# Reading a minibinder interface on an aldolase

The surface we are looking at is a mostly helical patch on an aldolase from unclassified Alphaproteobacteria, possibly one domain of the full protein. A 74-residue minibinder covers it with its second and third helices.

Target sequence: MNGFTRRERAFEAKFLHDEELKFRINTKRNHLFGLWAAGLLGYKSEKAERYIAEVILADCQKTHEDDVLHKVLRDLKAAKIKISEHRIRKELGKCWEAACEMVMNDKEL

Starting binder: GKKDEVRAWFRQKFKKLREQRINIPPEFVTEVAELFVEHVDKNDDETEEKIEKQLEKFIEQVLLLAAERAEKNQ

Here is the predicted structure of the unmutated complex.
């Protein structure tokens, strides 16, 4: 394999990289947000892991709305946890920012 | 039915990961498969095409997190 072929693949990797970054960031966001919500619900260990999978599933339901936010809101309300929708939305934004930092720092190594 | 097909799909996907020496606890595989089966049951008027797209997205995110955990435990 020569150096010219390696440069071509590096260029193609950069072009496709935005979609991979978005996928990794979205996955990490769902992980962080699910962990936060599971903590409020009192879920630990395997139950927290199951809840994170539930958050991921909500994100995969292919809607225009943020189904992740609405799922967590419903679950917290059903558990009688007093928290405003505004506070939950703010946390989702923090999870997105943290996910971006984690994924971008991991990429740069 | 559809539920059994979904369960078989999950088992096959995670079996392939084990063959690649990605160690995923079997109880976790069972739990996430049942979670998706429950989703399919609740949305039984969805088309097979939509369910397959949802499954692909769900499985890929779950696999990514499981693979990351396996690397950390090395």
């Amino acid at each position: 394999m020569n150096g010219f072929t390696r440069r071509e693949r590096a260029f193609e990797a950069k072009f496709l990289h935005d979609e991979e970054l978005k996928f990794r960031i979205n996955t990490k966001r769902n992980h962080l947000f699910g962990l936060w919500a599971a903590g409020l619900l009192g879920y630990k260990s395997e139950k927290a892991e199951r809840y994170i999978a539930e958050v991921i599933l909500a994100d995969c339901q292919k809607t225009h709305e943020d189904d992740v936010l609405h799922k967590v809101l419903r679950d917290l309300k059903a558990a009688k946890i007093k928290i405003s929708e505004h506070r939950i939305r703010k946390e989702l934004g923090k999870c997105w920012e943290a996910a971006c930092e984690m994924v971008m720092n991991d990429k740069e190594l | 039915g559809k539920k059994d097909e979904v369960r078989a799909w999950f088992r096959q996907k995670f079996k392939k990961l084990r063959e690649q020496r990605i160690n995923i606890p079997p109880e976790f595989v069972t739990e996430v498969a049942e979670l998706f089966v429950e989703h399919v049951d609740k949305n039984d008027d969805e088309t097979e095409e939509k369910i397959e797209k949802q499954l692909e997205k769900f499985i890929e995110q779950v696999l990514l997190l499981a693979a990351e955990r396996a690397e950390k435990n090395q």

One side of the target patch carries F23, R24, T27, K28, N30 and H31. The other runs from E49 and R50 through A53, E54, I56 and L57 to C60 and the loop residue Q61. Both chains have a Q61, so keep an eye on which is meant.

All the structures here are models, and every verdict on binding is a prediction drawn from the modeled interface, with nothing measured. Substitutions are always in the binder, and each design is compared with the baseline, the best design so far.

## Q61K

We begin with Q61K, which is predicted to be strongly deleterious. The binder's Q61, on helix 3, lies against target F23, T27 and I56 and hydrogen-bonds to target N30. With lysine there, the binder cannot be placed with confidence. Plausibly a neutral amide suits this partly hydrophobic spot better than a longer, charged side chain. We keep the starting design.

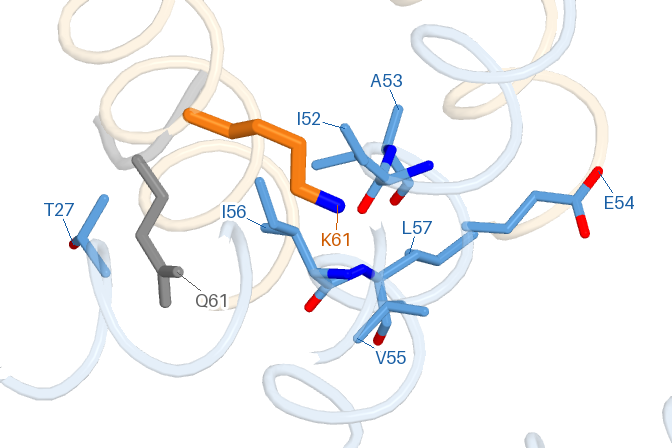
Q61K overlaid on the baseline pose near target T27, I56 and L57, with the old side chain gray, the new one orange and target residues blue. Each close-up shows one of several predicted models, with close polar atoms joined by dashes; the text goes by what most predictions agree on, which may be fewer bonds.

## E31D + L35F + E60M

With E31D + L35F + E60M, predicted binding is sharply reduced. Binder E31 only grazes target R50, and the shorter aspartate has no stable partner. Binder F35 keeps leucine's contacts with target A53, E54 and L57 and adds R50, while binder M60 rests on target F23 as glutamate does. These contacts do not explain so large a drop, and we cannot blame any one substitution.

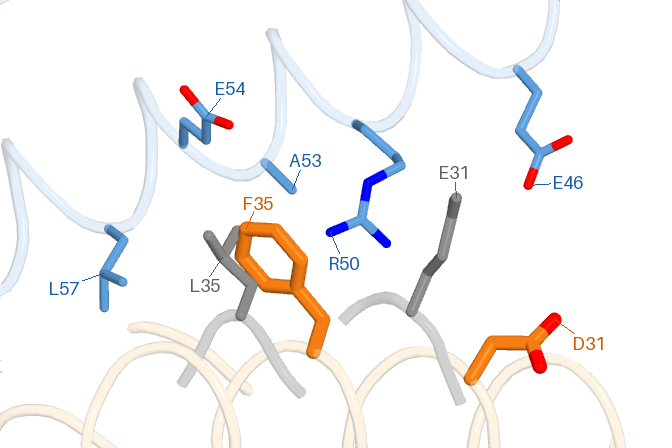
L35F and E31D beside target E46, R50, A53, E54 and L57.

## H39W + F58Y + Q61Y

The calculation heavily disfavors H39W + F58Y + Q61Y. In the baseline, binder H39 touches target L57 and hydrogen-bonds to target Q61, binder F58 covers target A53, I56 and L57, and binder Q61 bonds to target N30. All three side chains grow, and no reliable pose emerges. Crowding is a reasonable guess, though we cannot say where.

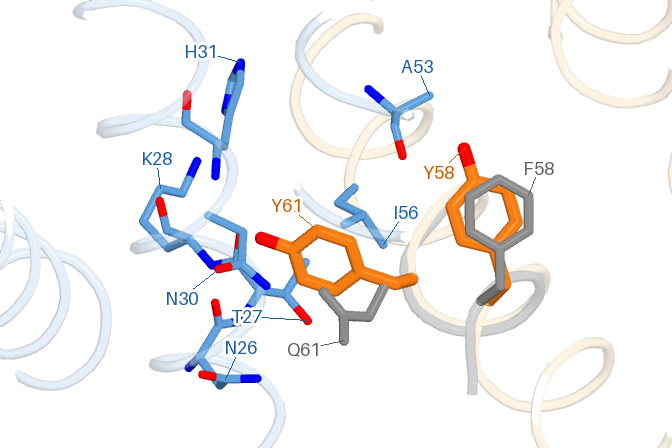
Q61Y and F58Y superimposed on the baseline pose, with target T27, N30, H31, A53 and I56.

## Q54F

For Q54F, predicted binding is greatly reduced. Binder Q54, on helix 3, leans against target Q61 where the target's helix gives way to a loop. Phenylalanine leaves the model without a trustworthy pose, perhaps because a broad, rigid ring fits this corner poorly. The starting design remains our baseline.

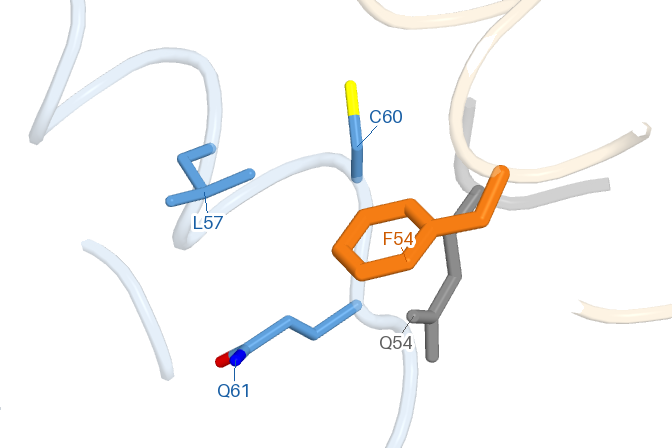
Q54F near target L57, C60 and Q61.

## E31M

E31M is predicted to be beneficial. Where glutamate on binder helix 2 merely brushes target R50, methionine settles against target E49, R50 and A53. Charged residues have hydrocarbon stems, and a flexible, nonpolar side chain can lie along them. That added packing probably outweighs the contact that binder L35 loses with target L57. E31M goes into the baseline.

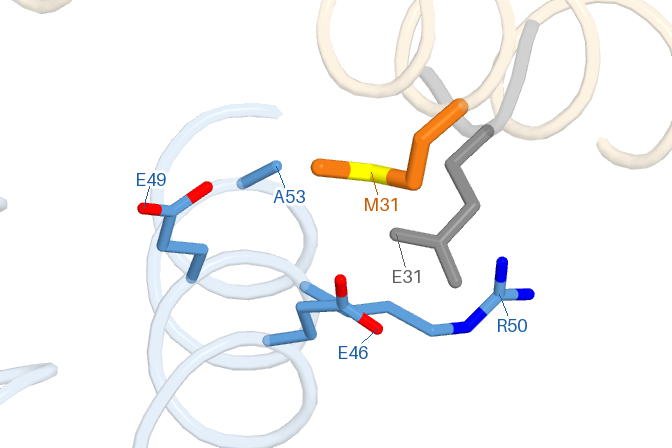
E31M alongside target E46, E49, R50 and A53.

## L35Y

Now L35Y, which the calculation strongly disfavors. Binder L35 sits on target A53 and E54, and with tyrosine the docking becomes uncertain. Alanine is small, so the opposing helices can approach closely here, and a ring may be too bulky. That would also fit the earlier design containing L35F. We keep leucine.

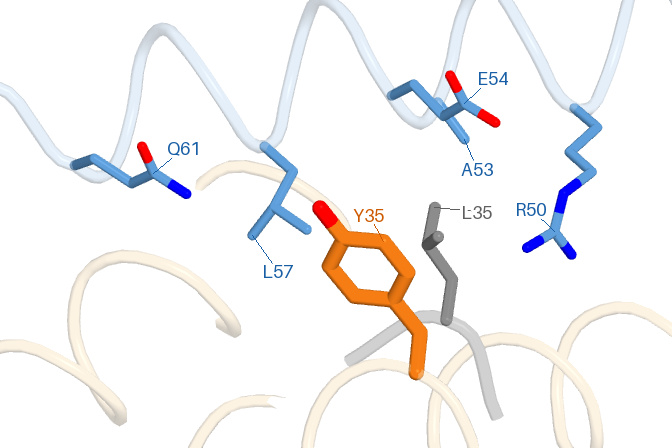
L35Y placed on the baseline pose, with target R50, A53, E54, L57 and Q61.

## E60N + Q61M + L65A

Together, E60N + Q61M + L65A are predicted to be deleterious. Binder N60 still meets target F23. Binder M61 retains target F23 and I56 and picks up N26, but gives up T27 and the hydrogen bond to N30. Binder A65 loses leucine's contact with target H31 and only skims T27. Either the missing hydrogen bond or the thinner packing could be responsible.

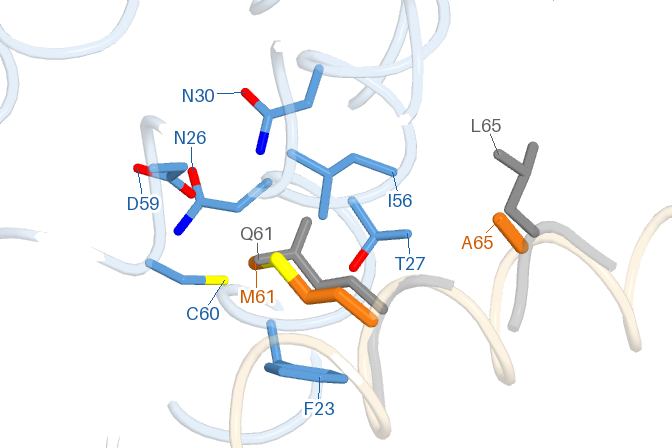
Q61M and L65A with target F23, N26, T27, N30 and I56.

## F58A

Predicted binding is reduced by F58A. The binder's phenylalanine spans target A53, I56 and L57, a hydrophobic stretch well suited to a ring, whereas alanine touches only target C60. Nearby, binder L35 gains target R50, binder Q54 gains target C60, and binder M31 loses target A53. The new contacts apparently cannot replace the ring, so F58 stays.

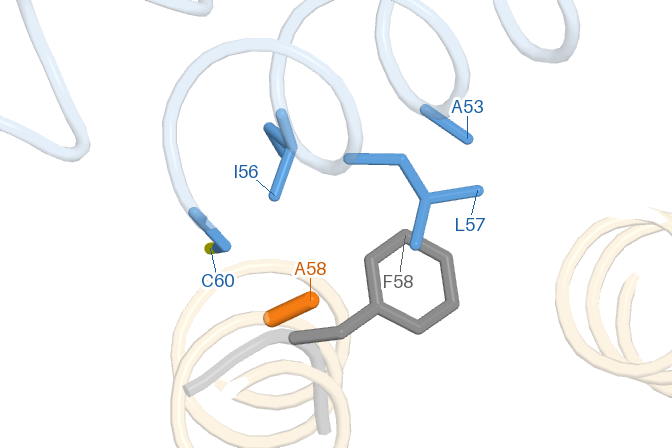
F58A facing target A53, I56, L57 and C60.

## Q54I

Q54I is favored by the calculation. Binder Q54 touches only target Q61; isoleucine keeps that contact and adds the neighboring cysteine, C60. Recall that phenylalanine fares badly here. The likely lesson is that this corner welcomes a nonpolar side chain provided it is compact. Our baseline now carries E31M + Q54I.

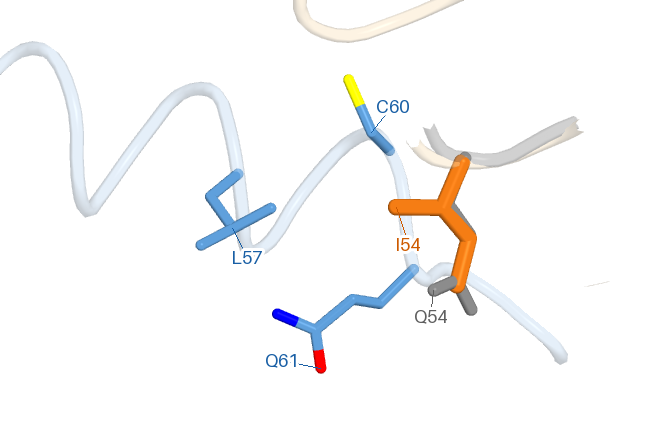
Q54I beside target L57, C60 and Q61.

## E60R

With E60R, predicted binding is essentially unchanged. We reverse the charge at binder position 60, yet arginine lies against target F23 just as glutamate does. Methionine and asparagine make that contact too, which suggests it depends little on the chemistry of the tip. The baseline keeps glutamate.

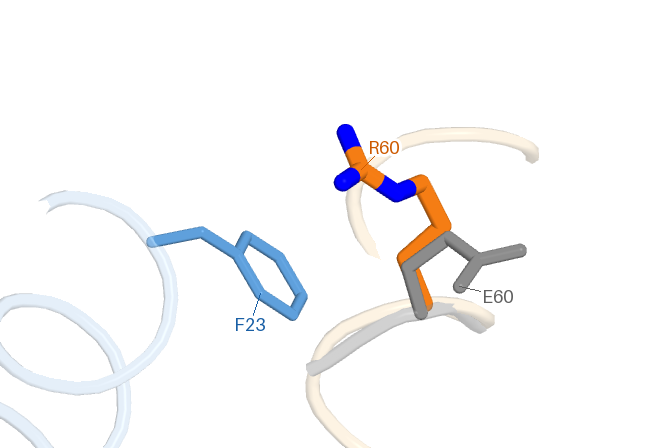
E60R next to target F23.

## F28Y + E60R + R69A

The combination F28Y + E60R + R69A is predicted to be beneficial. Binder position 28 barely reaches target E49 with either ring, and binder R60 again lies on target F23. Binder A69 gives up arginine's packing and salt bridge with target E49, while binder L65 regains contact with target T27.

These contacts offer no clear explanation. E60R is neutral alone, which points toward the other substitutions or their combination. That salt bridge, at least, appears dispensable here. All three join the baseline.

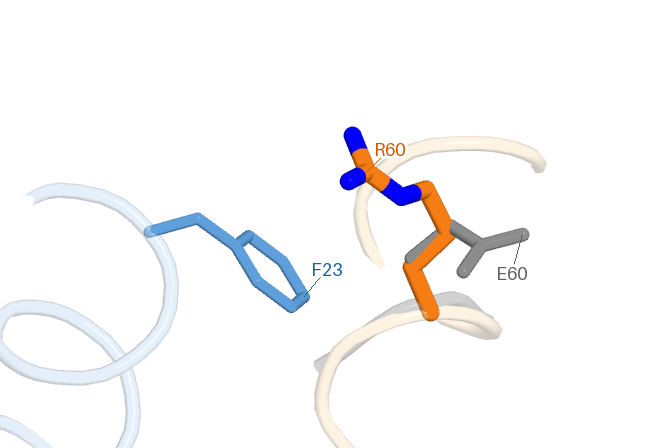
E60R, one of this design's substitutions, with target F23.

## A67Y

A67Y is predicted to be neutral. Binder position 67 is on helix 3, but neither alanine nor tyrosine makes a lasting contact with the target. The added ring seems to have nothing to bind or bump into, and we stay with alanine.

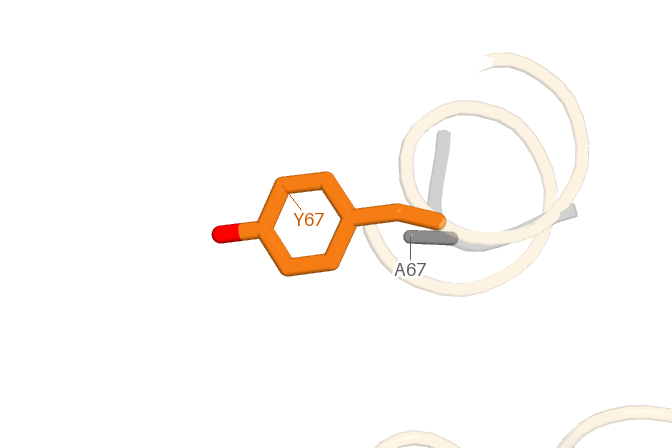
A67Y, with no target residue near enough to be drawn.

## F36L

Under F36L, predicted binding is severely reduced. Binder F36, on helix 2, rests on target L57, and leucine no longer holds that contact. The rest of the interface shifts as well. Binder Y28 gains a hydrogen bond to target E49, binder E34 forms a salt bridge with target R50, and binder L35 also meets R50.

Meanwhile binder M31 loses target E49, and binder Q61 loses a hydrogen bond that the baseline now makes to target D59. The ring probably helps seat the whole helix, and the new polar contacts do not compensate. F36 stays.

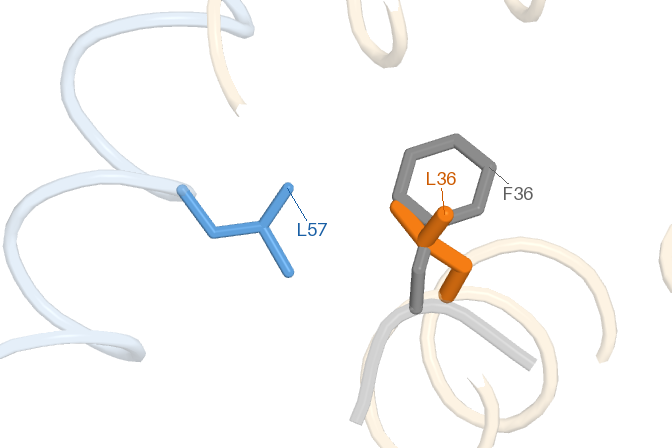
F36L opposite target L57.

## H39F + K57L + Q61K

Next, H39F + K57L + Q61K is strongly disfavored by the calculation. Binder F39 keeps histidine's contacts with target L57 and Q61, and binder L57 adds target F23 to lysine's contact with C60. Binder K61 retains glutamine's packing and reaches target C60, but trades hydrogen bonds to target N30 and D59 for one to N26 and a salt bridge with D59. Binder M31 loses target E49.

The new contacts look attractive, yet Q61K alone is also strongly disfavored on the starting design. That makes it our leading suspect, though this design does not isolate it.

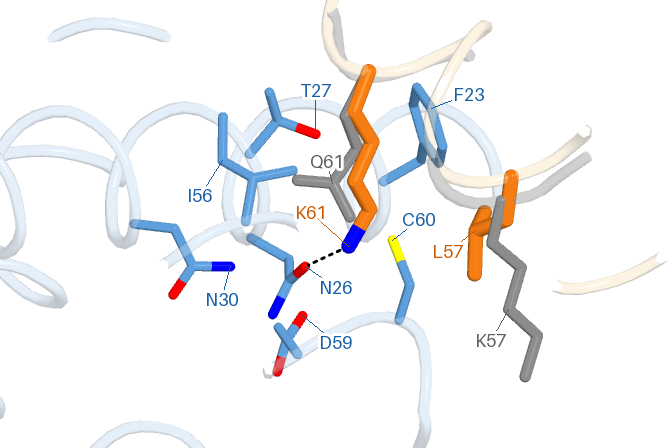
Q61K and K57L among target F23, N26, T27, N30, I56, D59 and C60.

## V32T + H39F + L64Y

V32T + H39F + L64Y leaves predicted binding about unchanged. Binder T32, like valine, hardly touches target A53, and binder F39 preserves the contacts with target L57 and Q61. Binder Y64 covers target F23, R24 and T27, as leucine does. Binder R60 gains a salt bridge with target E20 and binder E68 packs against target K28, without net benefit. These swaps seem tolerated as a group, and the baseline stands.

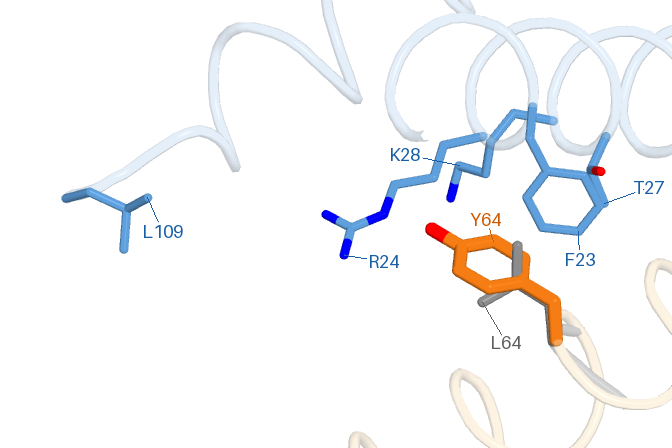
L64Y with target F23, R24, T27, K28 and L109.

## E38D + K57L + L64Y

The calculation disfavors E38D + K57L + L64Y. Binder D38 keeps glutamate's salt bridge with target R50, binder L57 keeps lysine's contact with target C60, and binder Y64 keeps target F23, R24 and T27. The contacts therefore leave the decline unexplained. Since L64Y also appears in a neutral design, suspicion leans toward E38D or K57L, but neither is tested alone.

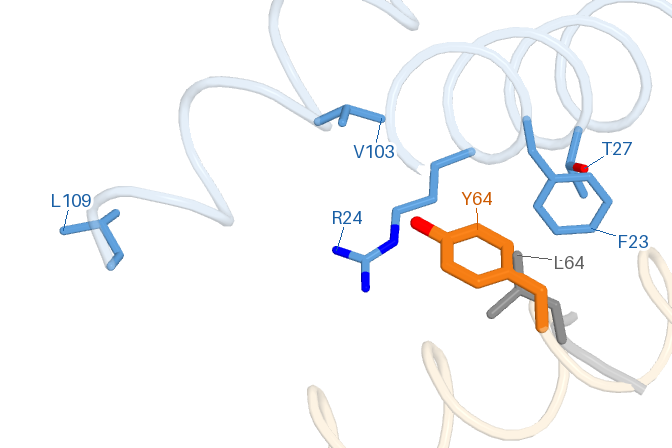
L64Y near target F23, R24, T27, V103 and L109.

## What this target wants from a binder

The best design overall carries F28Y + E31M + Q54I + E60R + R69A. Its predicted binding is greatly improved over the start, and its interface is modeled with confidence.

Final binder: GKKDEVRAWFRQKFKKLREQRINIPPEYVTMVAELFVEHVDKNDDETEEKIEKILEKFIRQVLLLAAEAAEKNQ

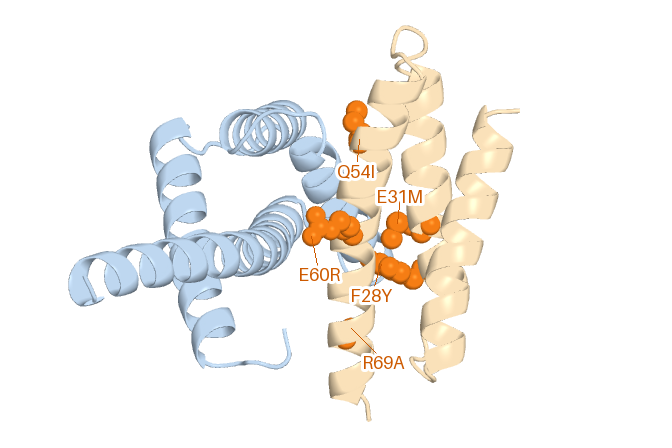
The final complex, with the target pale blue, the binder pale orange and side chains that differ from the start as orange spheres.

The predictions favor a hydrophobic center over target A53, I56 and L57, with phenylalanine at binder positions 36 and 58 and leucine at 35. At its edges they favor a flexible methionine at binder 31, along target E49, R50 and A53, and a compact isoleucine at binder 54, against target C60 and Q61.

They also favor glutamine at binder 61, packed against target F23, T27 and I56 and hydrogen-bonded to N30 and D59. Every design that replaces it is disfavored.

Binder H39, K57, L64 and L65 supply further packing, and binder E38 and E68 form salt bridges with target R50 and K28, though none of these is tested alone. Binder positions 60 and 67 look permissive.

On these predictions, avoid shrinking binder F36 or F58, putting rings at binder 35 or 54, or placing lysine at binder 61. And be wary of trading a good fit for a salt bridge: on this surface, the calculation responds most clearly to side chains of suitable size and shape.